Designing a nanobody against a bacterial 4Fe-4S ferredoxin

How can a binder grip a surface that mixes acidic side chains and backbone groups with small hydrophobic patches? Polar groups need partners to replace the water they lose, while the patches need close packing. That is the problem posed by this site on a bacterial 4Fe-4S ferredoxin. Every structure and binding outcome here comes from prediction, and none from measurement.

Target sequence: MSNCLQTPGVVKPVIDRDRCDGKADCVDVCPYNVFELGIMPPEQRTGLGFMTHVRGALNGWKQSFAVRAEACRACGLCVSACPEKAIRLQRD

Starting nanobody: QVQLVESGGGLVRTGGSLRLSCAASGSISGPHRMKWYRQAPGLQREWIATISYKGKVFYASSVEGRFTGSRENEETVYLYLNNLEPEDTAVYYCEVQSYYPYQSYWGQGTQVTVSS

A model of the two together, with the target as the first chain:
């Protein structure tokens, strides 16, 4: 299958919080609007790397979130478009 | 309230070209992206291109190399359809999406018909 699955929600994106820096390429390419930009809540910032805290402080903790992961059809566009390679697709 | 109007559709022969436009009216504030979709009778709507706020363009593989998107300004984008084939026959839709917070608005579509 070189394109999206017919059934949504079987495979969902997982975003690496130490790699994502909110560039929105995944938001721009997703045909099913799985992603939105948002602000990482403070309680999620613990346990991340030192440079992640530096980048977060500089960019306002902006990140991409898979807010509609159930609509994902495993298209692969978000994985290839992300310049930070922060996204992988994972079977639920 | 934002309204989007697509235009530029029509009947064209195989190998022909068209320019679609999508113009927003009303108050769009802040960064937003504009997406193009199409839907042929009996098929699911297909994403074909996204023009980001800064003008970067992403294409579906089905149209890459034949279609070109561009942004004229914050309210208007174009989609150039080249080397059209009968399989490109569809209603073409524009959607505008804000980045943060998320909001989404759709146009009513413009018909493209490609004859052999």
């Amino acid at each position: 299958m070189s394109n999206c699955l017919q059934t949504p929600g079987v495979v969902k994106p997982v975003i690496d919080r130490d790699r994502c820096d909110g560039k929105a390429d995944c938001v721009d390419v997703c045909p099913y609007n799985v992603f939105e930009l948002g602000i990482m809540p403070p309680e999620q910032r613990t346990g991340l790397g030192f440079m992640t805290h530096v980048r977060g402080a500089l960019n306002g903790w902006k990140q991409s979130f898979a807010v509609r992961a159930e609509a994902c059809r495993a298209c692969g566009l978000c994985v290839s478009a992300c310049p930070e390679k922060a996204i992988r697709l994972q079977r639920d | 309230q934002v309204q989007l109007v697509e235009s530029g559709g029509g009947l064209v022969r195989t190998g022909g070209s068209l320019r679609l436009s999508c113009a927003a009216s009303g108050s769009i504030s802040g960064p937003h992206r504009m997406k193009w979709y199409r839907q042929a009778p009996g098929l699911q709507r297909e994403w074909i291109a996204t023009i980001s706020y800064k003008g970067k363009v992403f294409y579906a593989s089905s149209v890459e190399g034949r279609f070109t998107g561009s942004r004229e300004n914050e309210e208007t984008v174009y989609l150039y359809l080249n080397n059209l084939e009968p399989e490109d026959t569809a209603v073409y839709y524009c959607e505008v999406q804000s980045y943060y917070p998320y909001q989404s608005y759709w146009g009513q579509g413009t018909q493209v018909t490609v004859s052999s």

Numbering runs sequentially along each chain, without an antibody scheme. The target's D25, V27, D28, V29 and L77 lie in helices, E36 through I39 in a strand, and A24, C30, P31 and N33 in loops. Edits are always to the binder, mostly in its CDR loops. Each trial is compared with the parent sequence, the best design so far.

Q: What happens with R33K in CDR1 plus E95D and Y100L in CDR3?

A: The trio is expected to hurt. In the parent sequence, R33 forms a salt bridge with target D28 and lies against V27, E95 grazes target N33, and Y100 covers target G38 and I39. The variant cannot be placed reliably, and no single edit can be blamed.

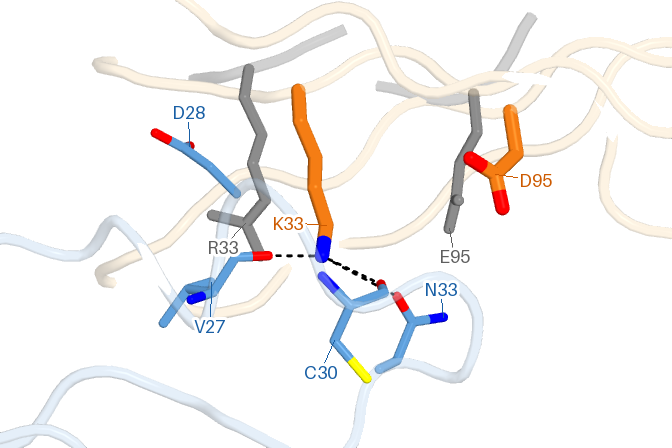
R33K and E95D near target V27, D28, C30 and N33, with old side chains gray, new ones orange and target residues blue. Here and below, any dashes link polar atoms that lie close in one sampled model; some don't hold up in repeat predictions, and the text doesn't count them.

Q: How does K56Y in CDR2 fare alongside Y99H and Y102W in CDR3?

A: Predicted binding is about level, so the parent sequence stays. Y56 gives up a salt bridge with target D25 and rests on V29. H99 keeps tyrosine's hydrogen bond to target D28, while W102 extends from target E36 to V27 and N33. The pose shifts, and binder R33 trades its salt bridge for backbone hydrogen bonds. Gains and losses may cancel.

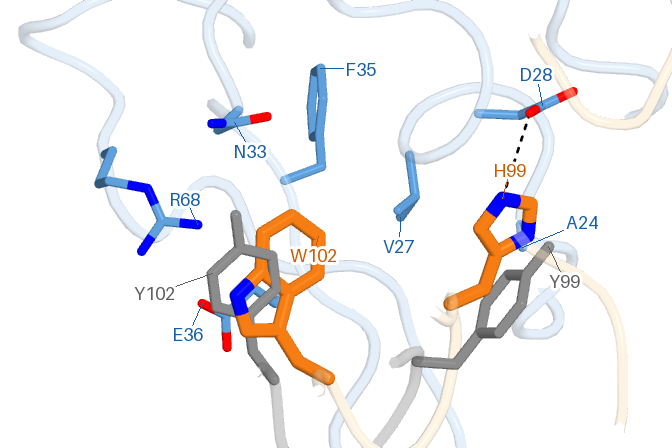
Y99H and Y102W near target A24, V27, D28, N33 and E36.

Q: What about K56H alone?

A: This edit is predicted to diminish binding, and no dependable pose emerges. Histidine is shorter than lysine and mostly neutral, so it probably cannot keep the salt bridge to target D25. That is only a partial explanation, since Y56 lost the bridge at no net cost when accompanied by other edits.

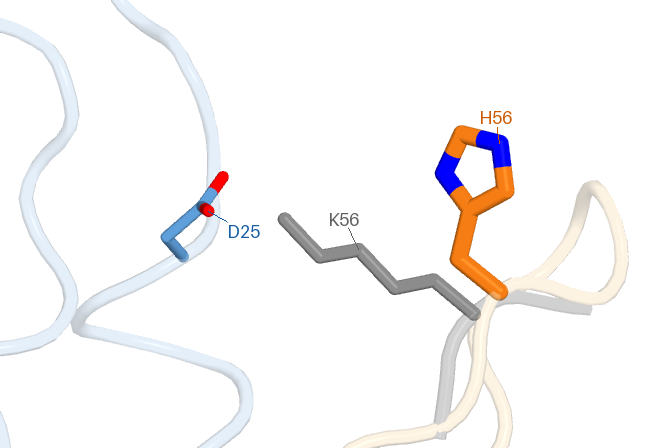
K56H beside target D25.

Q: What does K54D do in CDR2?

A: The charge reversal is expected to help, and it enters the parent sequence. Neither lysine nor aspartate touches the target consistently here, so the contacts do not explain the gain.

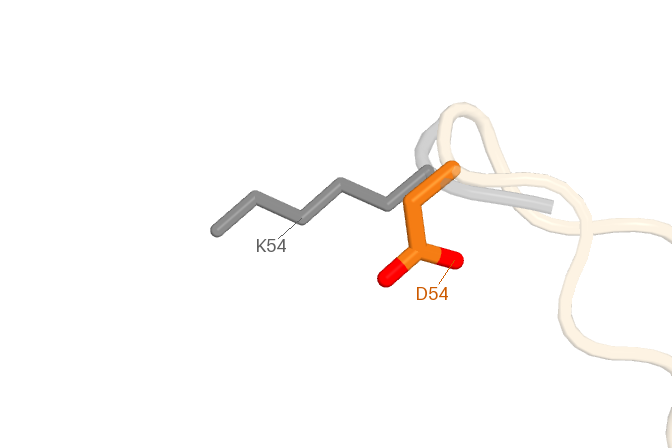
K54D, with no target residue close enough to draw.

Q: What follows from R33N and K35L in CDR1 with Y99Q in CDR3?

A: Together they are predicted to diminish binding sharply. The parent's K35 hydrogen-bonds to target N33 and the backbone of V27 and C30, which a leucine side chain cannot do. R33 and Y99 both engage target D28. Disturbing this whole polar network may be why no credible pose remains.

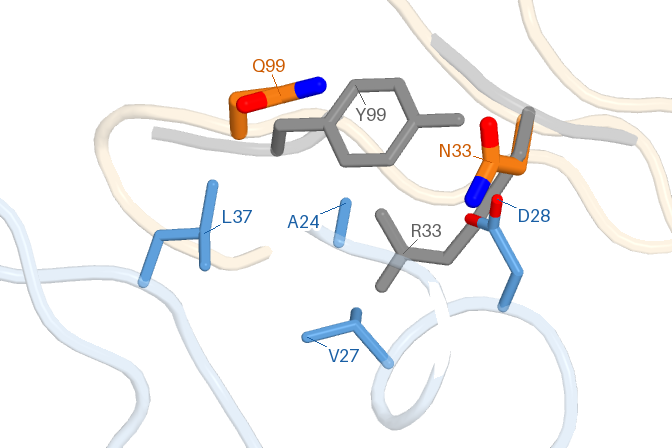
Y99Q and R33N, laid onto the earlier pose, near target A24, V27, D28 and L37.

Q: And K35L with Y99L and Y102F?

A: Expect this set to hurt badly. The leucines cannot supply K35's hydrogen bonds or Y99's bond to target D28, and F102 removes the hydroxyl from a ring lying on target E36. The variant has no trustworthy pose, plausibly because polar target groups lose their partners.

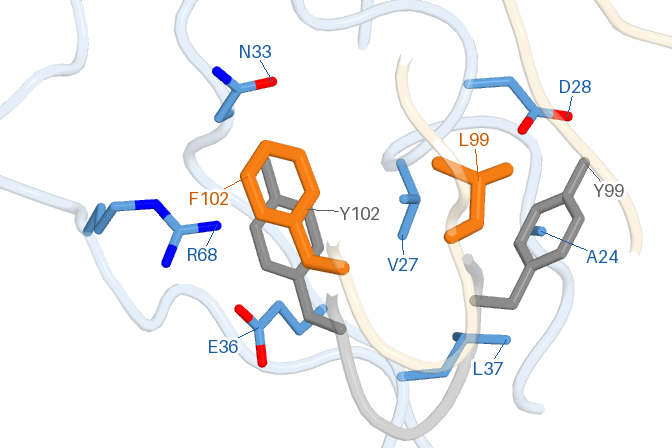
Y99L and Y102F near target A24, D28, N33, E36 and L37.

Q: What comes of S52D and F58Y in CDR2 with Y99F in CDR3?

A: The prediction is greatly diminished binding, with no settled pose. D52 puts an acid where serine brushed the acidic target D28. Y58 adds a hydroxyl to a ring seated on target D28 and V29, and F99 lacks one to offer D28. Repulsion and a missing hydrogen bond could both contribute.

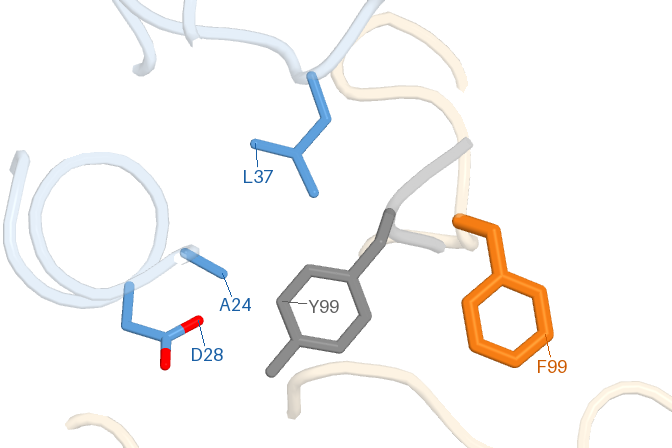
Y99F, laid onto the earlier pose, near target A24, D28 and L37.

Q: How about Y53R in CDR2 with S98T and Y100M in CDR3?

A: These are predicted to boost binding, and all are carried forward. Positions 53 and 98 make no lasting contact before or after. Where Y100 covered target L37 and G38, M100 also reaches I39 and K62. Flexible methionine may follow the strand better, though its share is not isolated. Meanwhile, binder K35 loses its bond to target V27, and framework Q44 its bond to target R73.

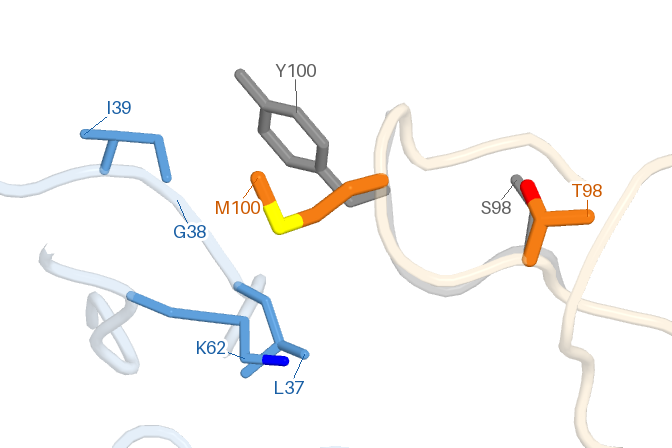
Y100M and S98T near target L37, G38, I39 and K62.

Q: What is the effect of S52G in CDR2 with Q97G and Y102L in CDR3?

A: The combination is expected to help and becomes the parent sequence. The glycines give up hydrogen bonds, from S52 to target D28 and from Q97 to target N33. L102, replacing a ring on target E36, nestles against N33 and bonds to E36 through its own backbone. Binder R33 exchanges its D28 salt bridge for a hydrogen bond to N33, and framework Y37 bonds to the target P31 backbone. Smaller side chains may let the surfaces settle together.

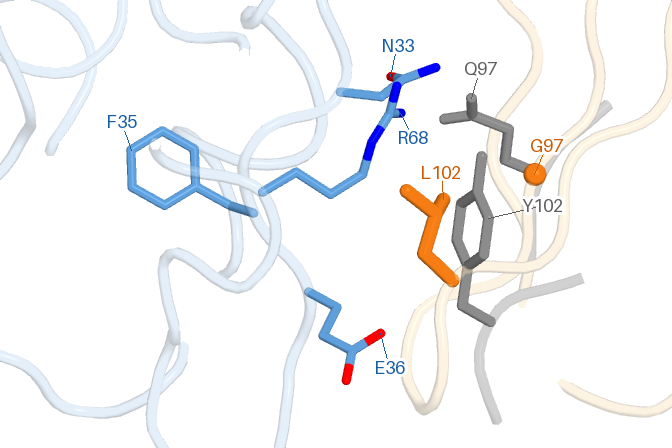
Y102L and Q97G near target N33, F35, E36 and R68.

Q: Where do K35I in CDR1 and E95R and L102R in CDR3 lead?

A: They are expected to hurt severely, leaving no reliable pose. In the parent sequence, K35, E95 and L102 all meet target N33. Isoleucine cannot reproduce lysine's hydrogen bonds, and the long arginines may crowd this spot.

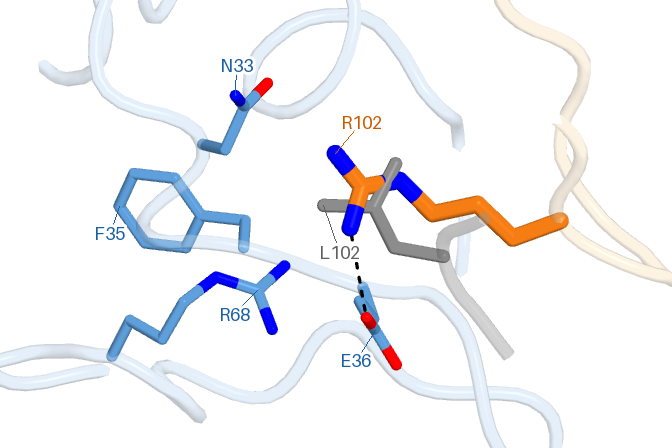
L102R near target N33, F35, E36 and R68.

Q: What if K56E and F58Y in CDR2 accompany Y99F?

A: Binding is predicted to diminish steeply. E56 loses the salt bridge to target D25, as suits like charges, although Y58 gains a hydrogen bond there. F99 leaves target A24, V27 and D28 for a patch including E36, F65 and V67, and its backbone bond to L37 disappears. Tyrosine's hydroxyl may have helped hold the loop against the helix.

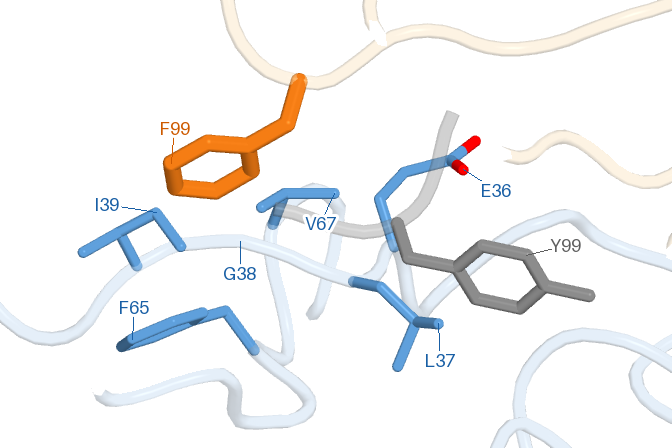
Y99F, with the old binder laid onto the new pose, near target E36, L37, G38, F65 and V67.

Q: How do R53D and F58Q in CDR2 fare with M100D in CDR3?

A: This set is expected to hurt a great deal. D53 loses arginine's faint contact with the target around K23, Q58 keeps target D28 but leaves D25 and V29, and D100 lets go of target L37 through I39. The pose shifts, and framework W47 leaves target L77. Polar replacements seem poorly suited to these packing roles.

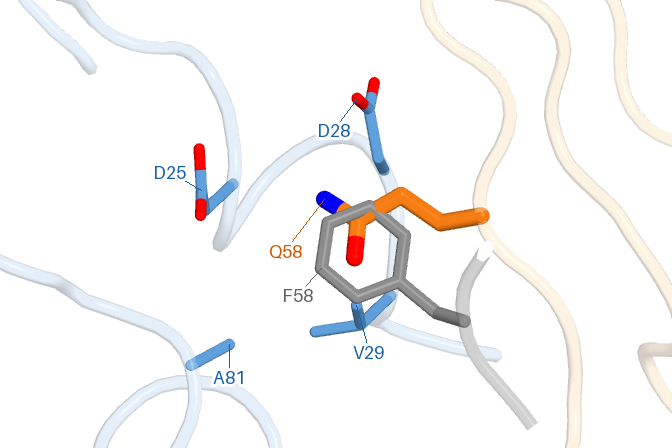
F58Q near target D25, D28, V29 and A81.

Q: What about K56D in CDR2 with Y99F and L102P in CDR3?

A: Greatly diminished binding is the prediction. D56 no longer pairs with target D25, and F99 abandons target D28 to lie on L37, G38 and K62. P102 touches target E36 but loses the backbone hydrogen bond, perhaps because proline has no amide hydrogen to donate.

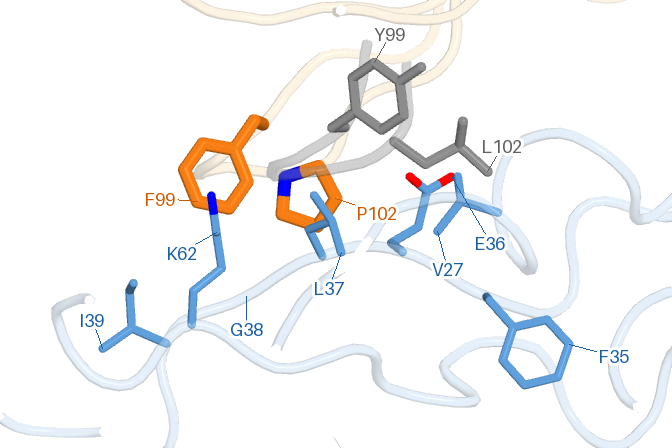
Y99F and L102P near target V27, E36, L37, G38 and K62.

Q: What does T50L do in CDR2?

A: On its own, it is expected to hurt substantially. T50 sits against target D28 and hydrogen-bonds to its backbone. Leucine is larger and has no hydroxyl, so crowding, the lost bond or both may explain why no convincing pose is found.

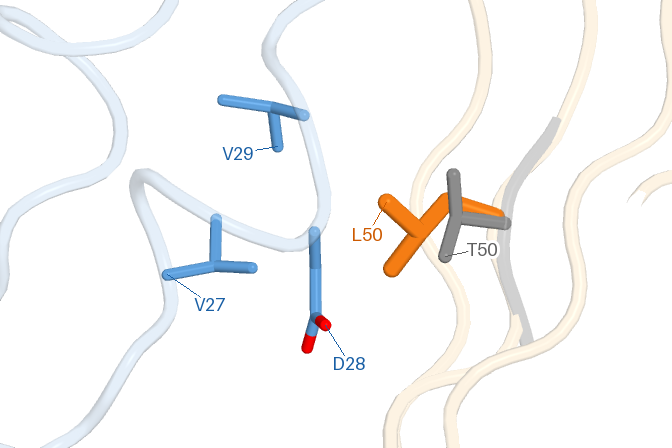
T50L, laid onto the earlier pose, near target V27, D28 and V29.

Q: What results from K35M in CDR1 with Y99K and L102Q in CDR3?

A: The edits are predicted to diminish binding heavily, and the pose is uncertain. Methionine resembles lysine in shape but lacks the amine that bonds to target C30 and N33. K99 might pair with target D28, yet it has no ring to spread over A24, V27 and L37. Q102 replaces the leucine resting on N33. Their separate costs are unknown.

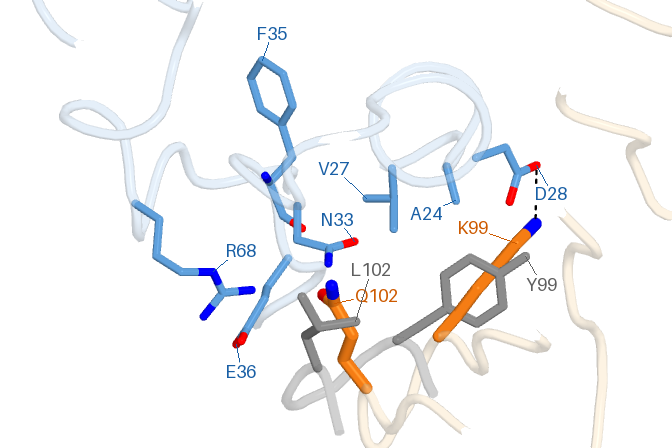
Y99K and L102Q near target A24, V27, D28, N33 and E36.

Q: What does E95D do by itself in CDR3?

A: Predicted binding is essentially unchanged, and the parent sequence stays. The shorter acid still hydrogen-bonds to target N33, suggesting that either length serves.

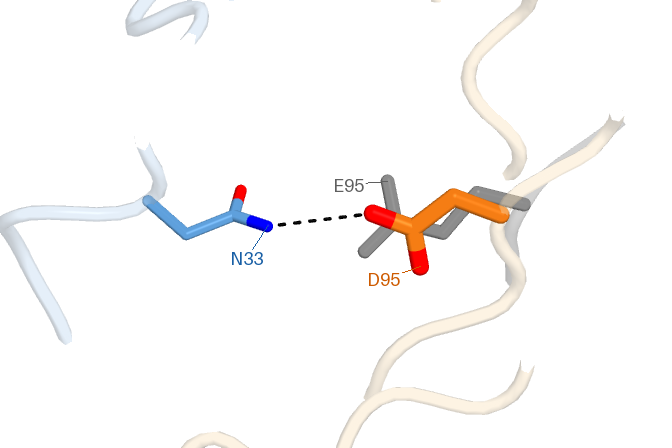
E95D beside target N33.

The best design overall carries S52G, Y53R, K54D, Q97G, S98T, Y100M and Y102L. It is predicted to bind far better than the starting nanobody, with a confidently modelled interface.

Final sequence: QVQLVESGGGLVRTGGSLRLSCAASGSISGPHRMKWYRQAPGLQREWIATIGRDGKVFYASSVEGRFTGSRENEETVYLYLNNLEPEDTAVYYCEVGTYMPLQSYWGQGTQVTVSS

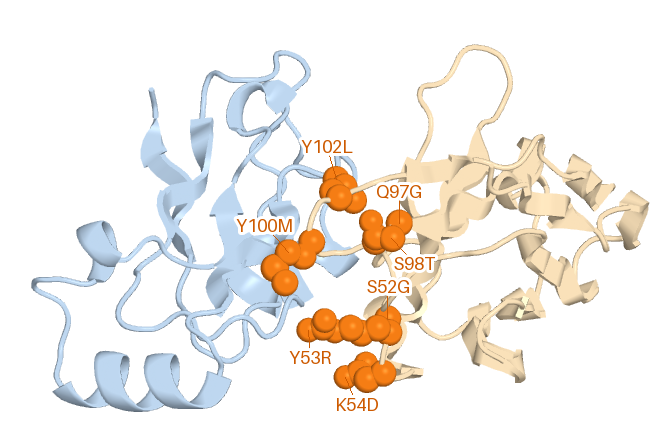
The final complex, with the target pale blue, the binder pale orange and side chains that differ from the start as orange spheres.

What does this target want? At its acidic helix, the predictions favor a small hydroxyl-bearing T50 against D28, a positive K56 facing D25, and an aromatic F58 over V29. Binder position 99 appears to need a ring that can hydrogen-bond to D28, with tyrosine retained and histidine tolerated in one combination. Around target C30 and N33, the predictions favor the hydrogen bonds of K35, R33 and an acid at 95. Flexible hydrophobic M100 and L102 line the target strand, with glycines at 52 and 97, while framework Y37 and W47 cover target P31 and Q44 bonds to target R73.

The predictions argue most directly against leucine at 50 and histidine at 56. With less certainty, since these edits came in groups, they also disfavor nonpolar residues at 35, acids at 56 or 100, and loss of either the ring or its hydrogen bond at 99.